Designing an antibody Fv against a Bacteroidota cytochrome c

How does an antibody grip a surface made largely of polar and charged loops? That is the problem at this site on a Bacteroidota cytochrome c, where every polar group buried must be compensated for the water it loses.

Target: MAFACGGRAENNKPVDSSPKFTQYYNQGEQLYQKYCSNCHQKDGAGLGRVYPPLNVSDYMDNHFNDVICLMRNGKKGELTVNNVNFHQPMPGIPALTDLEIAEIATYIYNTWSHQRGIVEVKEASMILNACPPSE

Starting Fv: VH: QVQLVQSGAEVKKPGSSVKVSCKASGYTSTDYAANWVRQAPGQGLEWMGRIFPHSGNTDYNGKFKGRVTITADKSTSTAYMELSSLRSEDTAVYYCARNKNHRGYILYWGQGTLVTVSS VL: DIVMTQTPLSLPVTPGEPASISCRSSKSVYKGGGIHLLYWYLQKPGQSPQLLIYQASTRASGVPDRFSGSGSGTDFTLKISRVEAEDVGVYYCAQSVQVPNTFGGGTKVEIK

Predicted complex (target, then binder):
Amino acid sequence: MAFACGGRAENNKPVDSSPKFTQYYNQGEQLYQKYCSNCHQKDGAGLGRVYPPLNVSDYMDNHFNDVICLMRNGKKGELTVNNVNFHQPMPGIPALTDLEIAEIATYIYNTWSHQRGIVEVKEASMILNACPPSE
Amino acid sequence: QVQLVQSGAEVKKPGSSVKVSCKASGYTSTDYAANWVRQAPGQGLEWMGRIFPHSGNTDYNGKFKGRVTITADKSTSTAYMELSSLRSEDTAVYYCARNKNHRGYILYWGQGTLVTVSS
Amino acid sequence: DIVMTQTPLSLPVTPGEPASISCRSSKSVYKGGGIHLLYWYLQKPGQSPQLLIYQASTRASGVPDRFSGSGSGTDFTLKISRVEAEDVGVYYCAQSVQVPNTFGGGTKVEIK
Repeated sequence: MAFACGGRAENNKPVDSSPKFTQYYNQGEQLYQKYCSNCHQKDGAGLGRVYPPLNVSDYMDNHFNDVICLMRNGKKGELTVNNVNFHQPMPGIPALTDLEIAEIATYIYNTWSHQRGIVEVKEASMILNACPPSE
Repeated sequence: QVQLVQSGAEVKKPGSSVKVSCKASGYTSTDYAANWVRQAPGQGLEWMGRIFPHSGNTDYNGKFKGRVTITADKSTSTAYMELSSLRSEDTAVYYCARNKNHRGYILYWGQGTLVTVSS
Repeated sequence: DIVMTQTPLSLPVTPGEPASISCRSSKSVYKGGGIHLLYWYLQKPGQSPQLLIYQASTRASGVPDRFSGSGSGTDFTLKISRVEAEDVGVYYCAQSVQVPNTFGGGTKVEIK
């Protein structure tokens, strides 16, 4: 357990302890910090009504395939998360590989309130190949 | 409404196996985790393991490792738990319990299946 | 394994009075972002368990507002502001932060 300031409890590691899950989760955390946390914040809370939260998100609960697709393609238009409307466009990140998207998805879907289990690259690739065209 | 309906009660001899089924209806997605939890007579709840149907990945309580196998059939919305090498201590009510979503909390419980292991 | 310790083991109550159940985990159940993966279940006599509280303090749909959960880190409390006869049964806390998921030993609430 890493030391935490003032007796605050440390975040526990994900429940799935397989080597493959651990590799995806740890790499996904690094990628999240690099590409995602500037907007969605380190704690996944988002920012007011500008950037939606990920840490508790009915959109993530109900739109898994869309979350995978928007990492590459971005998202335009209004989005409702937890009964709050967001209209800031999210840019896509076309430089991310299918594996990196799977790793980010494994991280965000197994941190905070989420416990989905691993998102394998084969699953991510199948979803990405079926994404609706942008616009 | 979501309903989880489990297979009926079973009486088994030590050393045999049991396979309990749990069929979901009214569930909008079969991808959410399916857990198995048992309760021995007069005892508390004990988590046995789970399956994530979208990937087929499983997590098991190490207490049961090697004896429990959890599977799912997405086409029939049915989860299964098989417990092998039964002992009298395995006499319990076995519950299937499914998450509402990917948030990791169990909302839906089956009616329970009594498995009695006796010689 | 994370050990979940509940107190008291038995809680006789008078209808209309408050009740309080403590749950202590041997390790933090904090998952980041203000989220604690701590749950409260009620098993009424002869029934399957039912969810009361998830993520330490959020009531499940249809659960009366007399039930409230609080706490953080390793120490959590379920409160019933005014116990009703239908509240009898065994209450369990549980964590889902680590495999294996574990339950507390239970607190039997009964009318005295």

H: and L: mark the binder's heavy and light chains, and unprefixed residues are the target's. Numbering is sequential along each chain. Structures and outcomes are computed, not measured, with each effect drawn from comparing predicted interfaces. Each candidate edits the running best, initially the starting Fv.

Q: How does H:F52Y affect the favourability of binding?

A: It is predicted to be about the same. Either ring lies against R116 and G117, and the added hydroxyl finds no hydrogen-bond partner on the target. H:F52 stays.

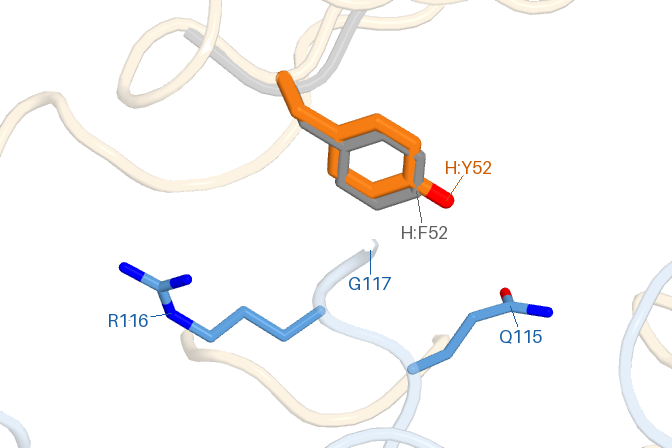
H:F52Y, old side chain gray and new orange, with target Q115, R116 and G117 in blue. Each close-up shows one of several predicted models, with close polar atoms joined by dashes; a bond that most other predictions lack is treated as absent in the text.

Q: Evaluate the effect of H:H102N on affinity.

A: Predicted affinity increases, and the edit is kept. Asparagine preserves the backbone hydrogen bond with Q115 and the bond to R116, and adds packing against Y109. Nearby, H:D31 gains a salt bridge to R116 and H:H54 a hydrogen bond to E123. The smaller amide may let these loops settle closer.

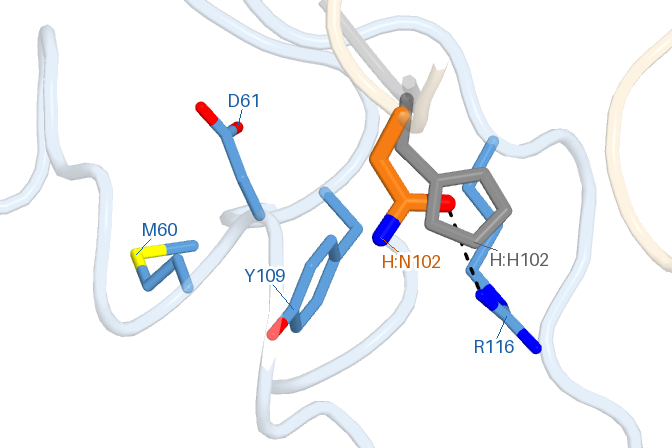
H:H102N with target M60, D61, Y109 and R116.

Q: Is binding diminished by H:Y32E, H:R50N, H:F52W and L:Y30R together?

A: Yes, predicted binding falls sharply, and all four are discarded. Beforehand, H:F52 rests on R116 and G117, L:Y30 meets A9 and N12, and the other two only graze the target. The candidate cannot be placed reliably, so no single cause emerges.

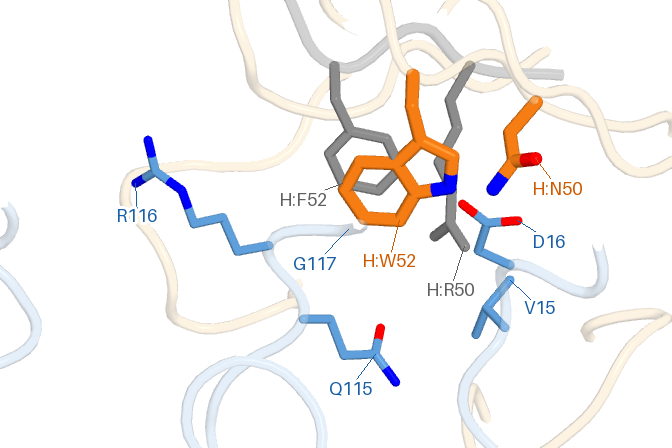
H:F52W and H:R50N with target V15, D16, Q115, R116 and G117.

Q: Would you assess whether L:I35Y makes a better or worse binder?

A: A far worse one, by prediction, so L:I35 stays. Isoleucine nestles against V56, W112 and S113, a partly hydrophobic patch. The longer, flat tyrosine probably does not fit, though there is no dependable structure to confirm this.

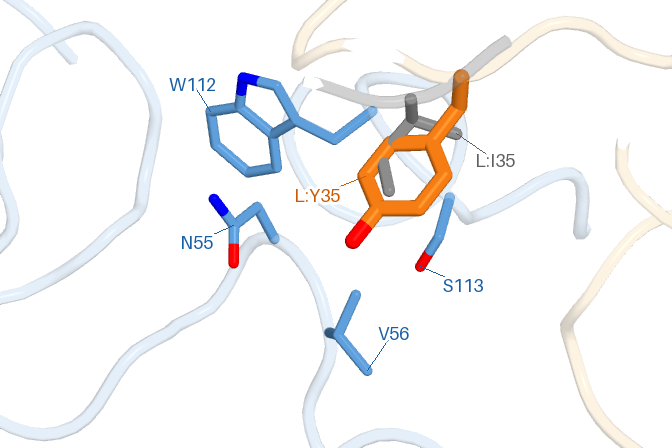
L:I35Y with target N55, V56, W112 and S113.

Q: How does L:G33Y affect the favourability of binding?

A: It drops steeply in the prediction, and the edit is rejected. Glycine just brushes D43, N55 and W112, whereas tyrosine leaves the binding geometry uncertain. The loop may need glycine's small size or backbone freedom.

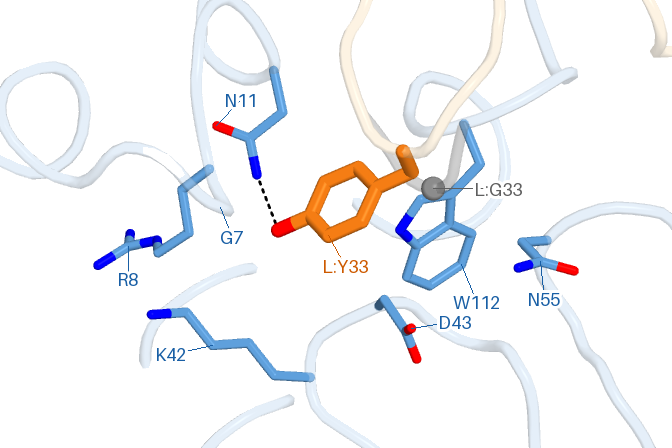
L:G33Y with target residues including D43, N55 and W112.

Q: Evaluate the effect of L:K31R on affinity.

A: Modelled affinity increases, and L:R31 joins the running best. Lysine lies against T111 and W112, sharing a backbone hydrogen bond with the latter. Arginine instead lies against P14 and W112 and bonds to the backbones of N12 and N110. Its several donors plausibly tie two target segments together.

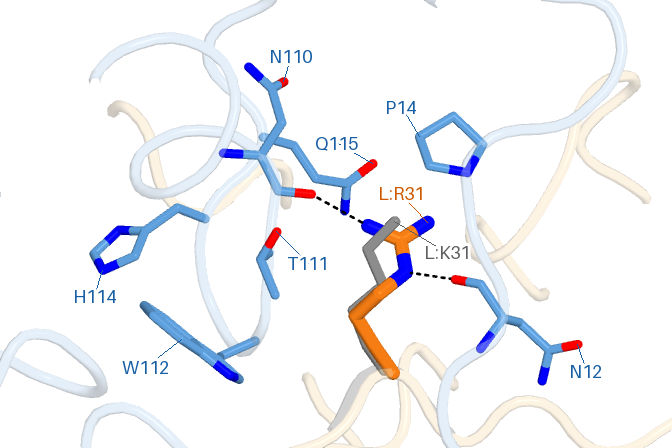
L:K31R with target residues including N12, P14, N110 and W112.

Q: Is binding diminished in the L:Y30Q, L:P100V candidate?

A: No, it is predicted to be comparable, and neither edit is kept. L:Q30 bonds to N12 through its backbone just as tyrosine does, so the ring appears dispensable. Neither residue at L:100 makes a lasting target contact.

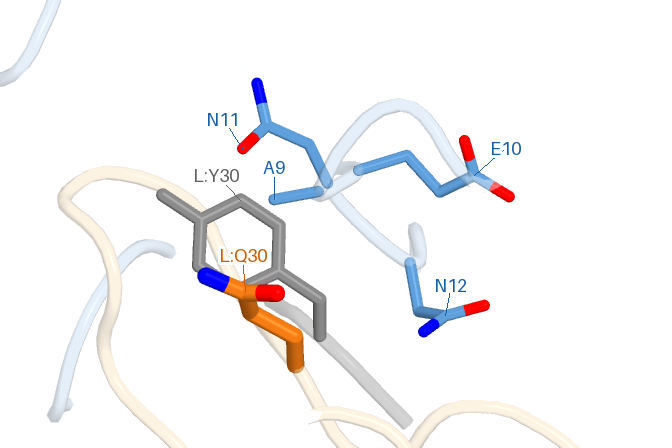
L:Y30Q with target A9, E10, N11 and N12.

Q: With H:N102 and L:R31 in place, does H:F52Y make a better or worse binder?

A: Neither; predicted binding stays comparable. Tyrosine again merely reproduces phenylalanine's packing against R116 and G117, and the running best is unchanged.

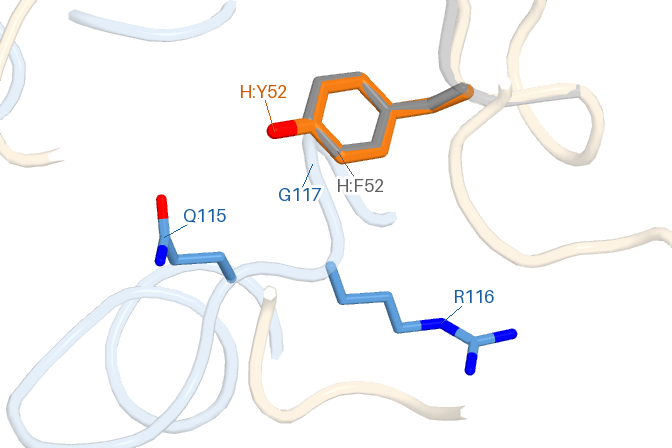
H:F52Y with target Q115, R116 and G117.

Q: How do H:H54Y, H:N102T, L:G33N and L:Q98V together affect the favourability of binding?

A: It is computed to fall greatly, with no trustworthy complex, and none is retained. The edits put at risk hydrogen bonds from H:H54 to R116 and E123, H:N102 to Q115 and R116, and the L:G33 backbone to N55. Losing glycine is a suspect, but is not isolated here.

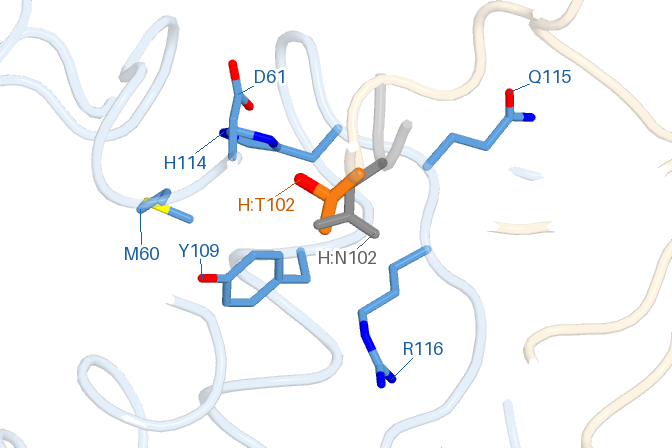
H:N102T with target residues including Y109, Q115 and R116.

Q: Evaluate the effect of H:N102T with L:R31H on affinity.

A: No discernible effect is predicted, so the running best stands. Threonine keeps the Q115 backbone bond and trades the R116 hydrogen bond for ones to D61 and H114. Histidine bonds to N110 and W112 but lets go of N12. Gains and losses may cancel, and threonine alone seems unlikely to explain the previous result.

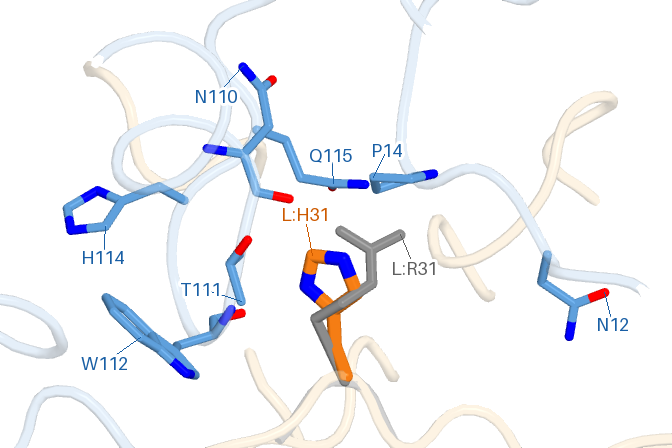
L:R31H with target residues including N12, P14, N110 and W112.

Q: Is binding diminished by H:D59T with L:G33E?

A: Yes, severely in the prediction, and both are dropped. H:D59 only skims D16 and S17, while the L:G33 backbone bonds to N55. The new contacts cannot be read with confidence. Glutamate might repel D43, but neutral replacements also fare badly, pointing more to the loss of glycine.

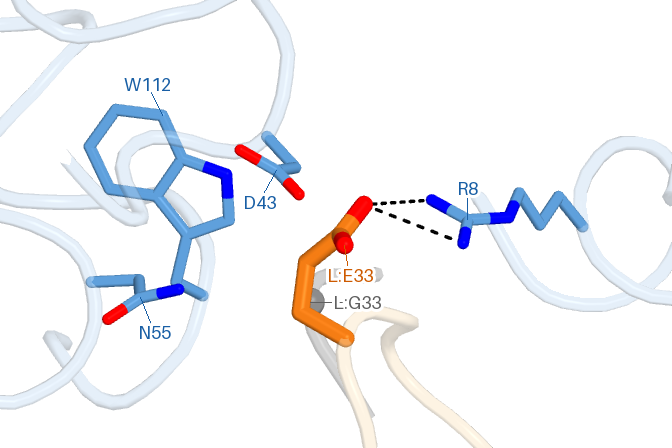
L:G33E with target R8, D43, N55 and W112.

Q: Could you judge whether H:G56D with H:N101K makes a better or worse binder?

A: A better one, as modelled, and both carry forward. Neither position has a steady contact beforehand, and afterwards only H:K101 grazes D61 and N62. Elsewhere, H:N102 gains a bond to the D61 backbone, while light-chain bonds to N55 and S113 disappear. Attraction between lysine and D61 may help, but the contacts offer no clear explanation.

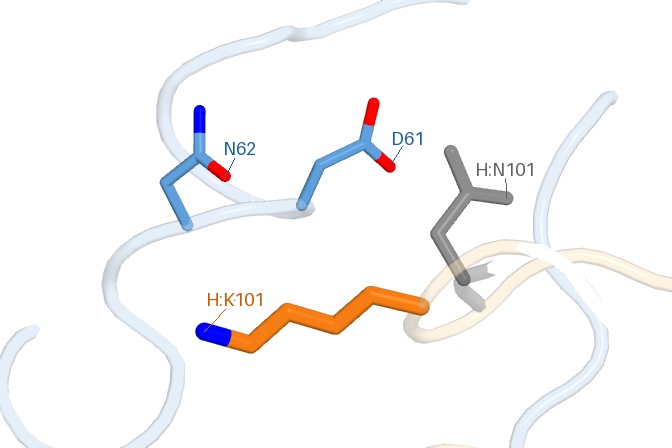
H:N101K with target D61 and N62.

Q: How do L:G33L and L:Q55Y together affect the favourability of binding?

A: It is predicted to go far down, so neither is adopted. Glancing contacts become closer ones: leucine presses on D43 and W112, and tyrosine lies against S113 and bonds to its backbone. More contact need not help. Filling glycine's space may strain the loop, although the two edits cannot be separated.

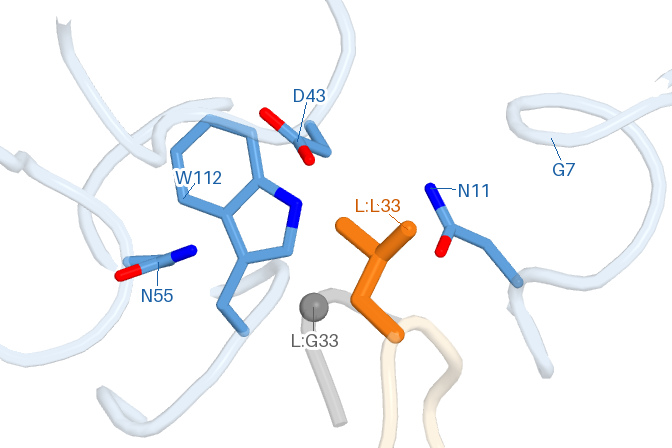
L:G33L with target G7, N11, D43, N55 and W112.

Q: Evaluate the combined effect of H:F52Y, H:G104P, L:V29A and L:Q98E on affinity.

A: Computed affinity increases, and all four are kept. H:Y52 now adds a hydrogen bond to Q115, and H:P104 rests on H114 and Q115, where glycine hardly reaches the target. Q115 also gains a backbone bond with H:R103 while losing its bonds to L:S96. L:A29 grazes N12, and L:E98 preserves the V15 contact. A better fit around Q115 is plausible, but the credit belongs to the set.

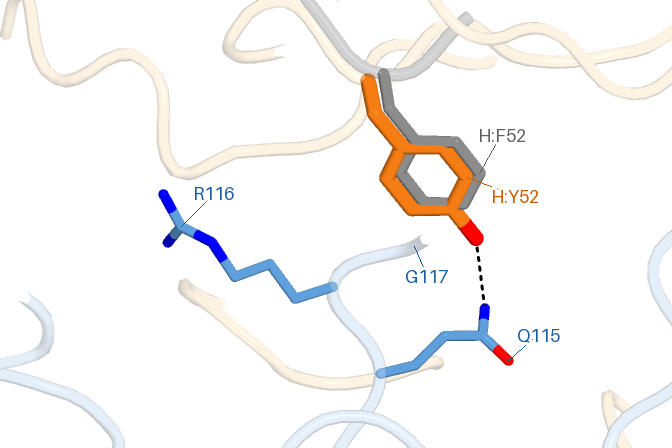
H:F52Y with target Q115, R116 and G117.

Q: Is binding diminished in the H:P104L, L:G33K candidate?

A: Yes, expected binding is much weaker, and both edits are rejected. They replace the proline against H114 and Q115 and the glycine beside D43, N55 and W112. No reliable arrangement results, and either edit could be responsible.

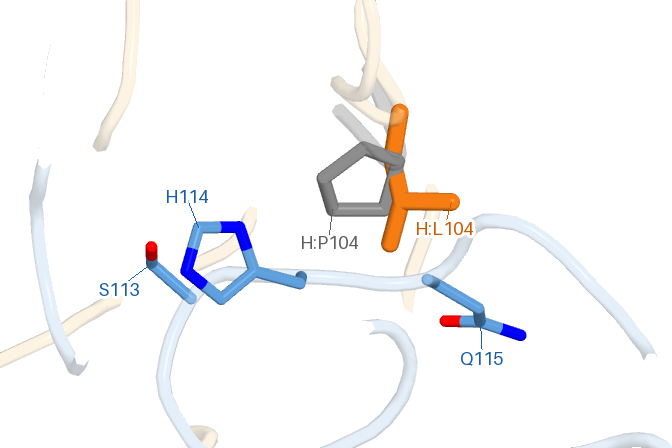
H:P104L with target S113, H114 and Q115.

Q: Would you assess whether H:Y32R with H:K100E makes a better or worse binder?

A: A better one, by prediction, and it becomes the running best. Neither position holds a steady target contact before or after. Elsewhere, H:N57 gains packing against I118 and L:R31 against T111, while H:P104 loses H114. Direct contacts do not explain the gain, which may reflect loop shape or charge distribution.

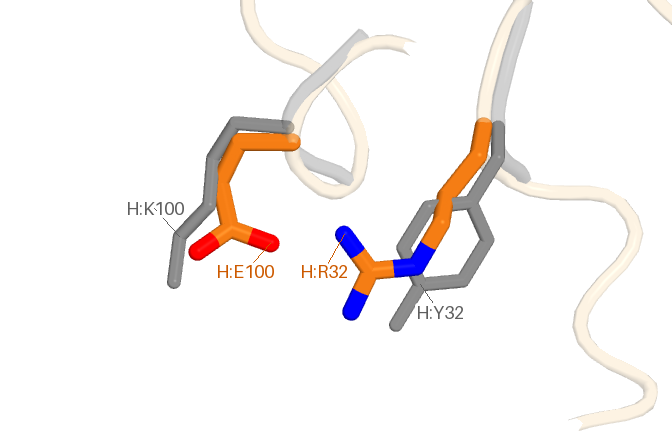
H:Y32R and H:K100E, with no target residue near enough to draw.

Q: How does H:P104V affect the favourability of binding?

A: It falls greatly in the prediction, so proline stays. Valine keeps the Q115 packing and adds contacts with S113 and H114, including a backbone bond to S113. However, H:R103 loses its backbone bond with Q115, and L:I35 its contact with S113. Proline's ring may hold the loop in a shape that supports its neighbours.

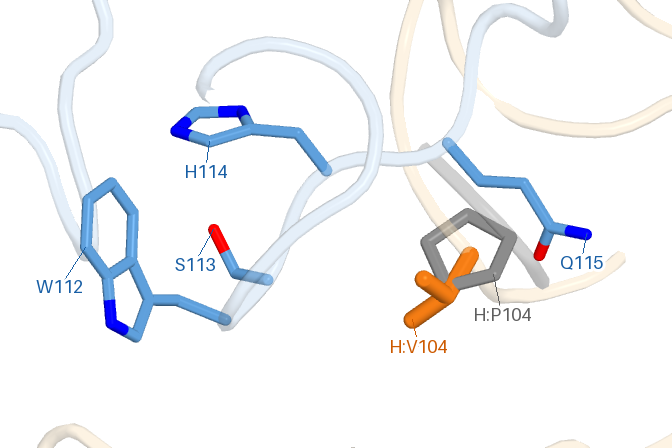
H:P104V with target W112, S113, H114 and Q115.

The best design overall carries H:Y32R, H:F52Y, H:G56D, H:K100E, H:N101K, H:H102N, H:G104P, L:V29A, L:K31R and L:Q98E, and is predicted to bind far better than the starting Fv.

Final Fv: VH: QVQLVQSGAEVKKPGSSVKVSCKASGYTSTDRAANWVRQAPGQGLEWMGRIYPHSDNTDYNGKFKGRVTITADKSTSTAYMELSSLRSEDTAVYYCARNEKNRPYILYWGQGTLVTVSS VL: DIVMTQTPLSLPVTPGEPASISCRSSKSAYRGGGIHLLYWYLQKPGQSPQLLIYQASTRASGVPDRFSGSGSGTDFTLKISRVEAEDVGVYYCAQSVEVPNTFGGGTKVEIK

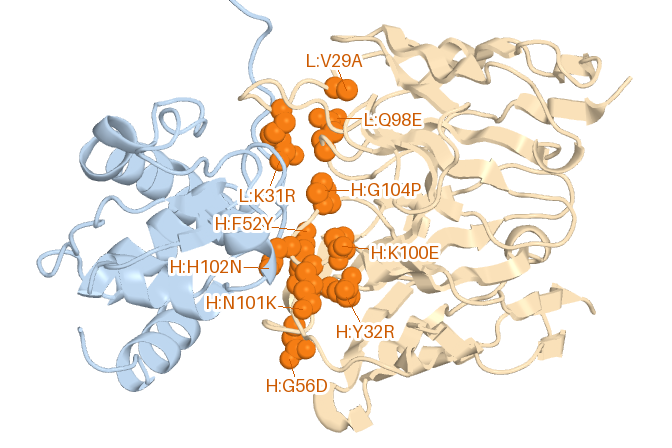
The final complex, target pale blue and binder pale orange, with side chains that differ from the start as orange spheres.

The predictions favor a binder that hydrogen-bonds to this target's exposed backbone and surrounds Q115 and R116. On the heavy chain, that means a compact polar residue at H:102, an aromatic ring at H:52 and proline at H:104. H:H54 supplies further hydrogen bonds, while acidic H:D31 pairs with R116 and basic H:R103 with D61. On the light chain, they favor arginine over lysine at L:31, bridging N12 and N110, with aliphatic isoleucine at L:35 against V56 and W112.

They argue against tyrosine at L:35, valine at H:104 and replacing L:G33: every candidate without that glycine fares far worse, though only tyrosine is tested alone. Charge edits outside the direct contacts can improve predicted binding, whereas added contacts can hurt it when they come at the expense of established ones.